# A minibinder against a bacterial polyisoprenoid-binding protein

The binder covered a surface of the polyisoprenoid-binding protein from Micrococcaceae where charged side chains on strands adjoin loops rich in alanine and glycine. This 92-residue minibinder met it with its third helix and the preceding loop.

Target sequence: MSALPLNLTPGTWNLDAAHTEIGFSVRHAAIARTRGRFTADSGVLTVGETLDDTKLEVTLNVASVNTSNQGRDEHLRSADFFDTETHPKAHFVSTKISGEGSALTVEGEFTLRGTTKPLTLEVDFAGVVTDPMGATRCGGEATAELSRKEFGLTWNAALETGGVMVGDKVRLQIDAEFIKDNA

Starting binder: SLSEEERMRLFVEEAARRYMPKLPELLGVSEEEVEELREAVAEELRRLVREAVESDPEFLEFSDEEEREEMQRIHVILAFLRAREKARRRQQ

Predicted structure:
Amino acid sequence: MSALPLNLTPGTWNLDAAHTEIGFSVRHAAIARTRGRFTADSGVLTVGETLDDTKLEVTLNVASVNTSNQGRDEHLRSADFFDTETHPKAHFVSTKISGEGSALTVEGEFTLRGTTKPLTLEVDFAGVVTDPMGATRCGGEATAELSRKEFGLTWNAALETGGVMVGDKVRLQIDAEFIKDNA
Amino acid sequence: SLSEEERMRLFVEEAARRYMPKLPELLGVSEEEVEELREAVAEELRRLVREAVESDPEFLEFSDEEEREEMQRIHVILAFLRAREKARRRQQ
Repeated sequence: MSALPLNLTPGTWNLDAAHTEIGFSVRHAAIARTRGRFTADSGVLTVGETLDDTKLEVTLNVASVNTSNQGRDEHLRSADFFDTETHPKAHFVSTKISGEGSALTVEGEFTLRGTTKPLTLEVDFAGVVTDPMGATRCGGEATAELSRKEFGLTWNAALETGGVMVGDKVRLQIDAEFIKDNA
Repeated sequence: SLSEEERMRLFVEEAARRYMPKLPELLGVSEEEVEELREAVAEELRRLVREAVESDPEFLEFSDEEEREEMQRIHVILAFLRAREKARRRQQ
């Protein structure tokens, strides 16, 4: 059994999408990495008496993809890649949360473009505070890695002769905040 | 422990050994063209990898061997295409 981090208390904590950023990067020949981000749509951290009784669910808006390149972002939204008309949301549902102190591991299942695969988040829990408006907030940073090809995202910027220019592994860097619900 | 320069050199040497012989299969080019460009490709590969490391200090830190091999292949392919383009420009 894993004890809750300091000051994290049982109850329902709702994701604060405005203060949450889901960053990603992928290796690219010539420029080292291509970087982008998504916005969260919603999320719920249901905190039990221990981490074993605690669950995280997050939904993100796939059409929010932003690599600071309008043409690339339009292509990423298209049927060639994310196909956001058919698959507008991605989902993460935890299956096990464990850890000690501020270092947490969140195992779960990630659904993207209709395919569900395991995904593990390594979390640095930042603690609990009362904000200026009186709300009880918690937050943290998380990292993860996934294979885009496992989700069927196999498009690549082909060279004239069919070479591959973009790597398969995608690094995630997430900053999230949650607000404790009153009920 | 190996310095960044030594790690870069080993990455490049291994990439060339693994993927230069495969360029005909990977790109549909002749063995003769690859041999003609061999030294130029090696020079481009070293330059490209140095640029990658300068852009991302963690470039040489791979999640696993599969990722390392993928990056080696990608950079050898790019090095060949750039070396070939430079050679074609000099002939014009």

All structures and binding outcomes described here came from computation, and none from experiment. Each variant was compared with the template, the best design up to that point.

## The binder's loop and adjoining helix

The first variant combined E58P, F62D and E70L. Binder E58 had formed a salt bridge with target R171, F62 had rested on R27, and E70 had touched G167 and hydrogen-bonded to the D168 backbone. The variant ranked worse. Its pose was uncertain, and no single mutation could be blamed.

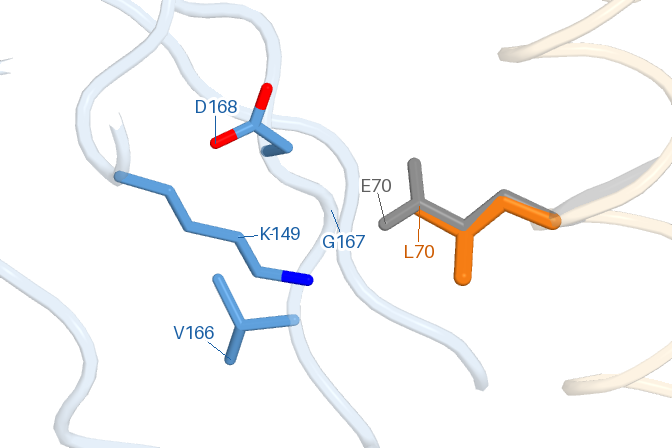
E70L laid onto the template's pose near K149 and V166–D168, with the old side chain gray, the new one orange and target residues blue. Only one of the repeated predictions is pictured each time, with dashes for its possible hydrogen bonds; the text follows the consensus of the predictions, so the two can differ.

F59Y changed a loop residue whose backbone hydrogen-bonded to target R27. It ranked far better and became the template. Tyrosine kept that bond and lay against R27 and A32, while binder A52 also reached A32. The hydroxyl-bearing ring probably suited this partly polar surface.

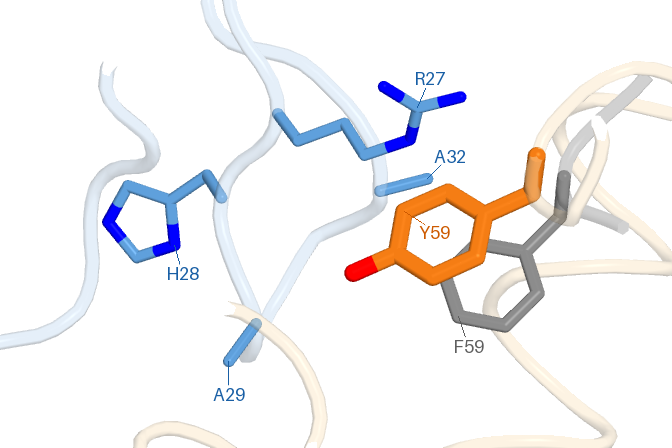
F59Y beside target R27, H28, A29 and A32.

H75A shortened a helix 3 residue that touched target A29. The result ranked far worse, with no reliable pose. A methyl group was presumably too small to cover the target's alanine.

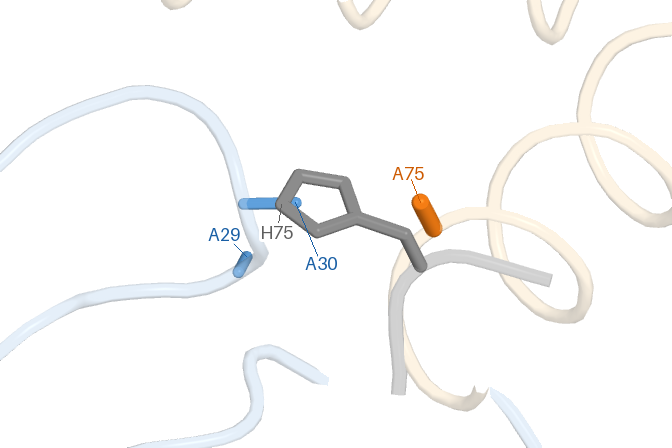
H75A beside target A29 and A30.

Next came D56G, E61M and R84T. Binder D56 had paired with target R33, the E61 backbone had bonded to R27, and R84 had no steady partner. This variant ranked far worse and could not be placed confidently. Losing the salt bridge and loosening the loop with glycine may have contributed.

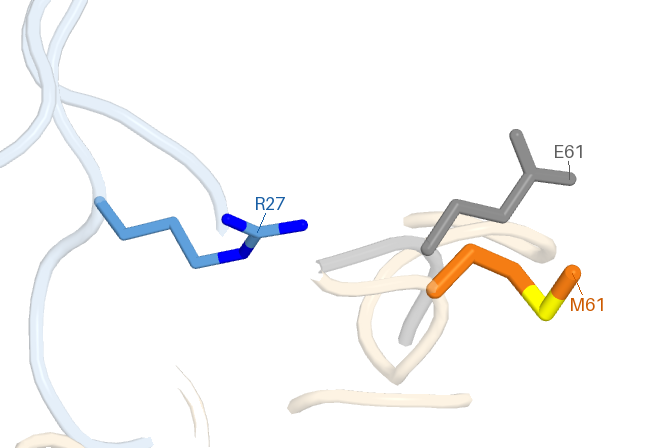
E61M beside target R27.

Y59F, R73E and L78A altered the tyrosine on target R27 and A32, an arginine near the like-charged K149, and a leucine covering A29, A30 and M165. Together they ranked far worse. F59 retained only its backbone bond, E73 found no lasting partner, and A78 merely grazed A29. Lost packing apparently outweighed any relief of repulsion.

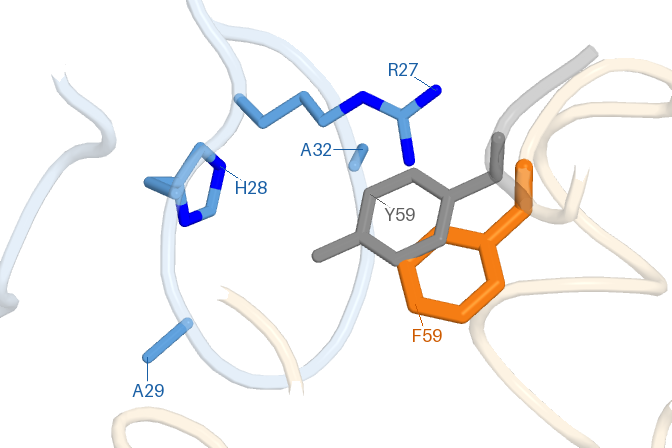
Y59F beside target R27, H28, A29 and A32.

## The acidic and aromatic contacts

E70D and H75F were then combined with L78A. In the template, E70 paired with target K149, lay against G167 and D168 and bonded to the D168 backbone; H75 touched A29, and L78 covered A29, A30 and M165. The combination ranked worse. D70 kept the polar bonds without the packing, F75 stayed on A29, and A78 hardly reached it, suggesting that the shorter side chains left gaps.

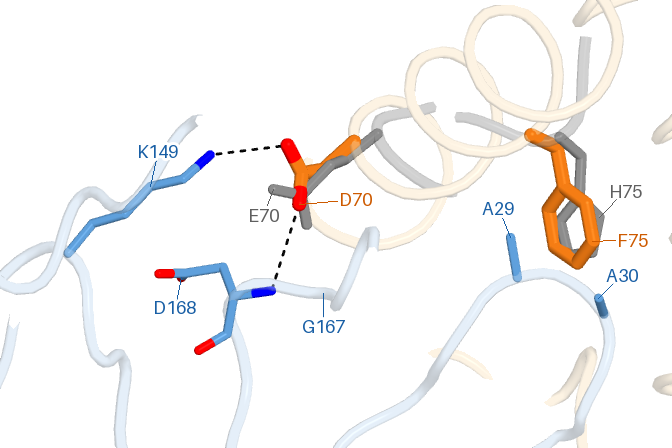
E70D and H75F with target A29, A30, K149, G167 and D168.

E70Y alone replaced the glutamate that linked target K149 and D168. It ranked far worse, and no dependable pose emerged. A bulky, neutral ring could not reproduce the salt bridge and may have crowded the target's loop.

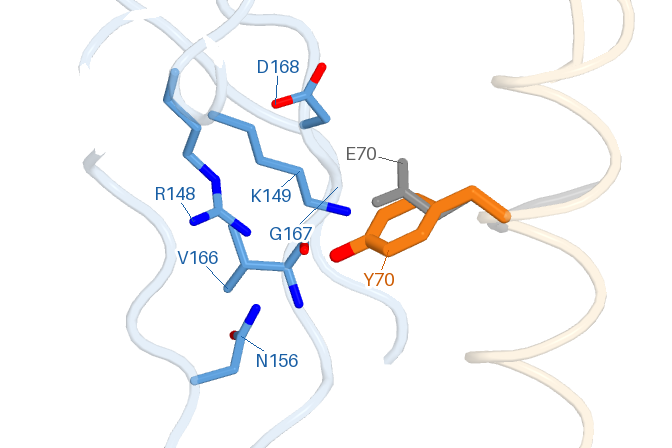
E70Y laid onto the template's pose near target K149, G167 and D168.

D56E lengthened the acid paired with target R33, while H75Y enlarged the ring on A29. This pair ranked better and was carried forward. E56 lay along R33 and formed salt bridges with it and R171, whose link to binder E58 disappeared. Y75 stayed on A29, and Y59 gained a hydrogen bond to the A32 backbone. The longer acid's reach plausibly helped, although neither mutation was tested alone.

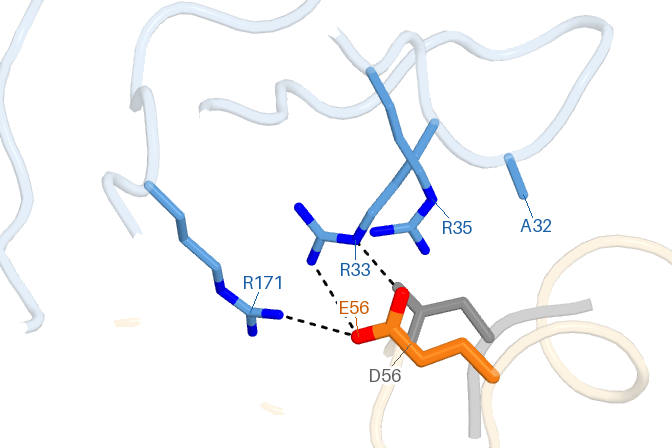
D56E among target A32, R33, R35 and R171.

Another variant joined E56D, S63A and E70Y. The old residues had engaged target R33 and R171, hydrogen-bonded to E145, and linked K149 and D168, respectively. It ranked far worse, without a trustworthy pose. E70Y had already been damaging alone, so the other mutations could not be judged.

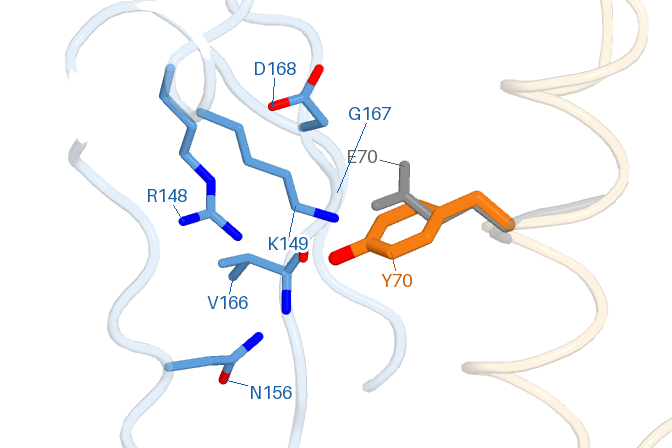
E70Y laid onto the template's pose near target R148, K149 and D168.

## The hydrophobic face and its surroundings

Y75L and L78F changed the tyrosine on target A29 and the leucine on A29 and A30. The design ranked worse. Both replacements kept those contacts and F78 added M165, but binder A52 and Y59 lost their packing and hydrogen bond, respectively, with A32. Redistributing bulk may have shifted the binder.

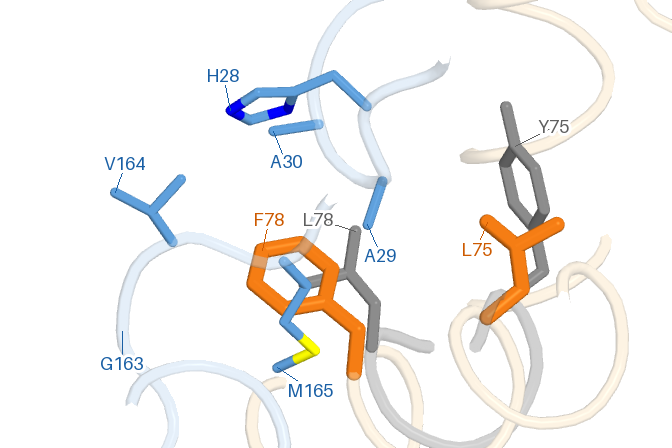
L78F and Y75L with target H28, A29, A30 and M165.

I74L exchanged the residue resting on target M165 for its isomer. This ranked worse, even though L74 also reached V166 and binder Y75 gained a hydrogen bond to the A29 backbone. The contacts did not explain the decline.

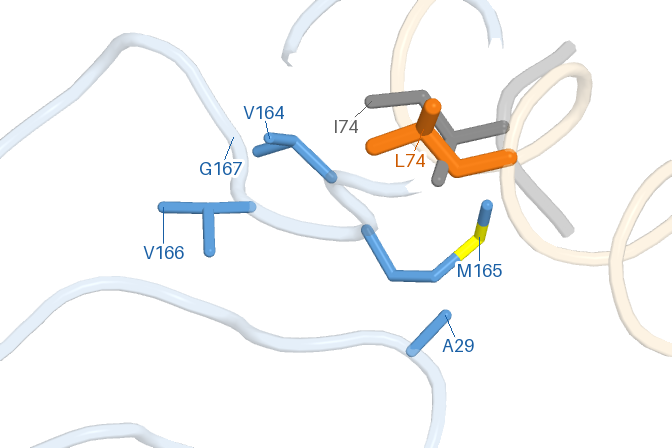
I74L beside target A29, M165 and V166.

E61V, I74M and Y75L replaced residues that brushed target R27, rested on M165 and touched A29, respectively. They ranked far worse. V61 made a backbone bond to R27, M74 spread over M165–G167 and L75 remained on A29, but the E56–R171 salt bridge and the Y59–A32 hydrogen bond vanished. Extra packing apparently did not compensate.

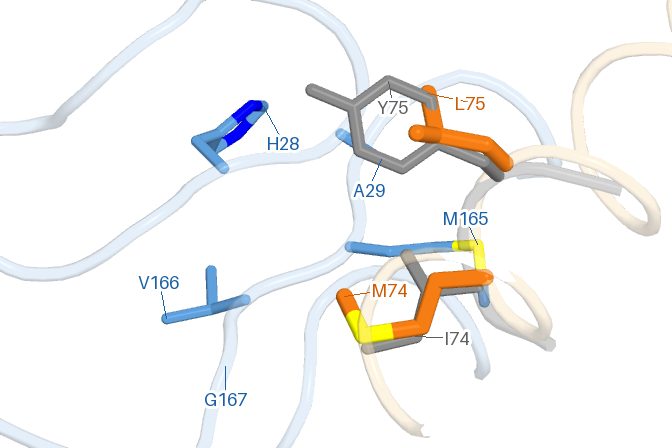
I74M and Y75L with target A29, M165, V166 and G167.

E4L changed a helix 1 residue with no steady target contact. The variant ranked worse. L4 also stayed clear of the target, and binder Y75 gained a bond to the A29 backbone, leaving no evident cause.

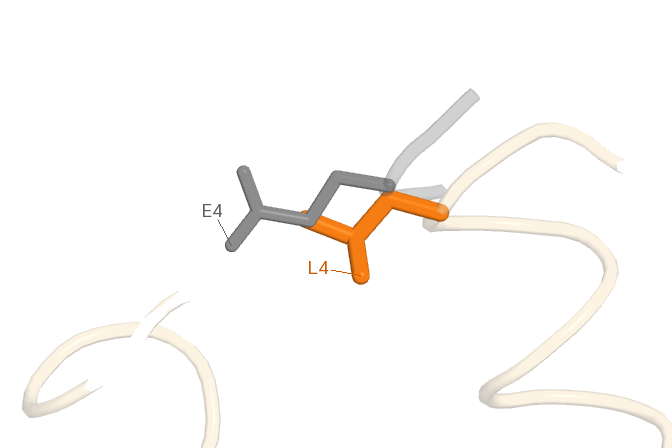
E4L, with no target residue close enough to be drawn.

F62E, S63T and Y75Q altered the binder's contacts with target R27, E145 and A29, respectively. The set ranked far worse and yielded no convincing pose. Removing the aromatic rings was a plausible cause, though S63T could also have mattered.

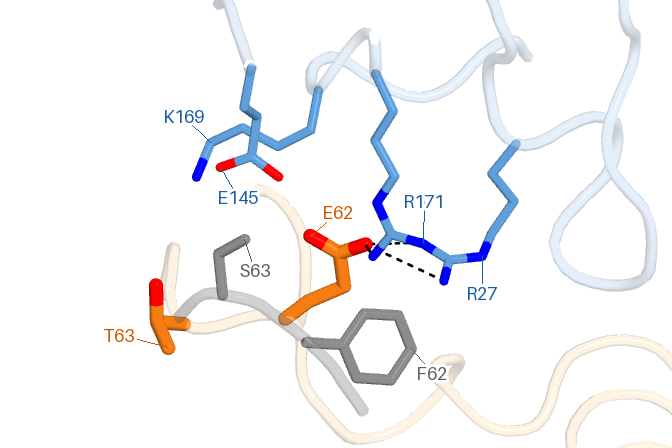
F62E and S63T with target R27, E145, K169 and R171.

## The rim of the interface

E4L and I74L returned alongside L78E. Binder E4 had lain away from the target, I74 on M165, and L78 on A29 and A30. This combination ranked better and became the template. L74 and E78 preserved the packing, and binder R82 gained a hydrogen bond to the A30 backbone. Since E4L and I74L had each ranked worse alone, L78E probably mattered, at least in their company.

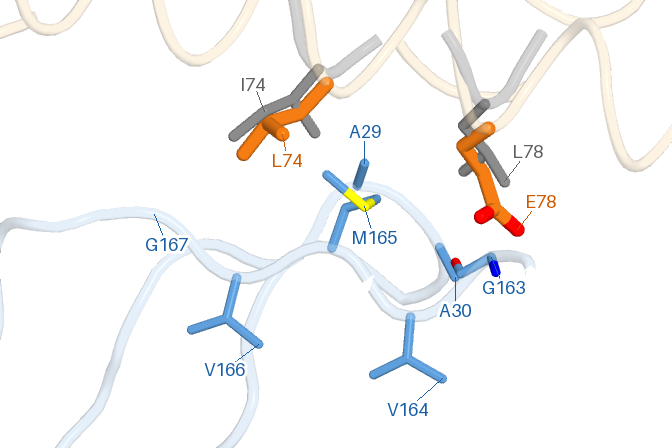
L78E and I74L with target A29, A30, M165 and V166.

R47E and E51R swapped charges on helix 2, where neither residue steadily touched the target, while E78T shortened the residue on A29 and A30. The variant ranked better and was kept. T78 maintained the packing, E47 and R51 had no steady partners, and the R82 bond was lost. These contacts offered no clear explanation.

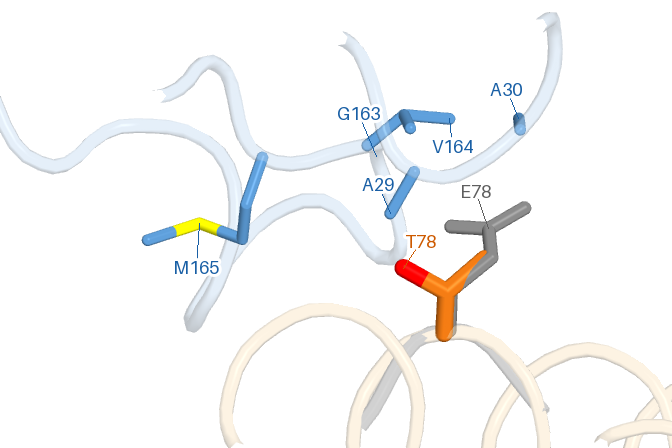
E78T beside target A29, A30 and M165.

## The interface as a whole

That last variant was the best overall and ranked far better than the start, with a confidently predicted interface. It carried E4L, R47E, E51R, D56E, F59Y, I74L, H75Y and L78T.

Final binder: SLSLEERMRLFVEEAARRYMPKLPELLGVSEEEVEELREAVAEELRELVRRAVESEPEYLEFSDEEEREEMQRLYVITAFLRAREKARRRQQ

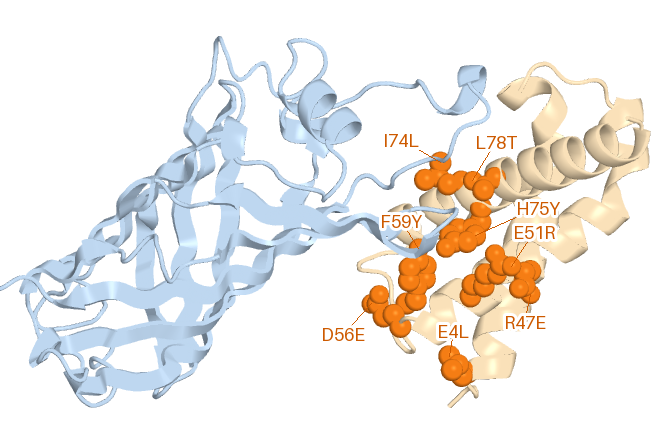
The whole final complex, with the target pale blue, the binder pale orange and the side chains that differ from the start as orange spheres.

The predictions favored tyrosine at binder position 59, against target R27 and A32, and a ring at 75, over A29. They also favored glutamates at 56, reaching R33 and R171, and at 70, linking K149 and the D168 backbone. F62 and M71 on R27, S63 on E145, D64 on K169 and E67 on R27 completed the polar side of the interface, although none was tested alone.

Position 74 suited a branched hydrophobic residue against M165, with leucine favored only in combination. Position 78 accepted leucine, glutamate or threonine, all of which covered A29 and A30. The clearest mutations to avoid were tyrosine at 70 and alanine at 75. Variants with alanine at 78, leucine at 75 or an acid at 62 also ranked worse, though always alongside other changes.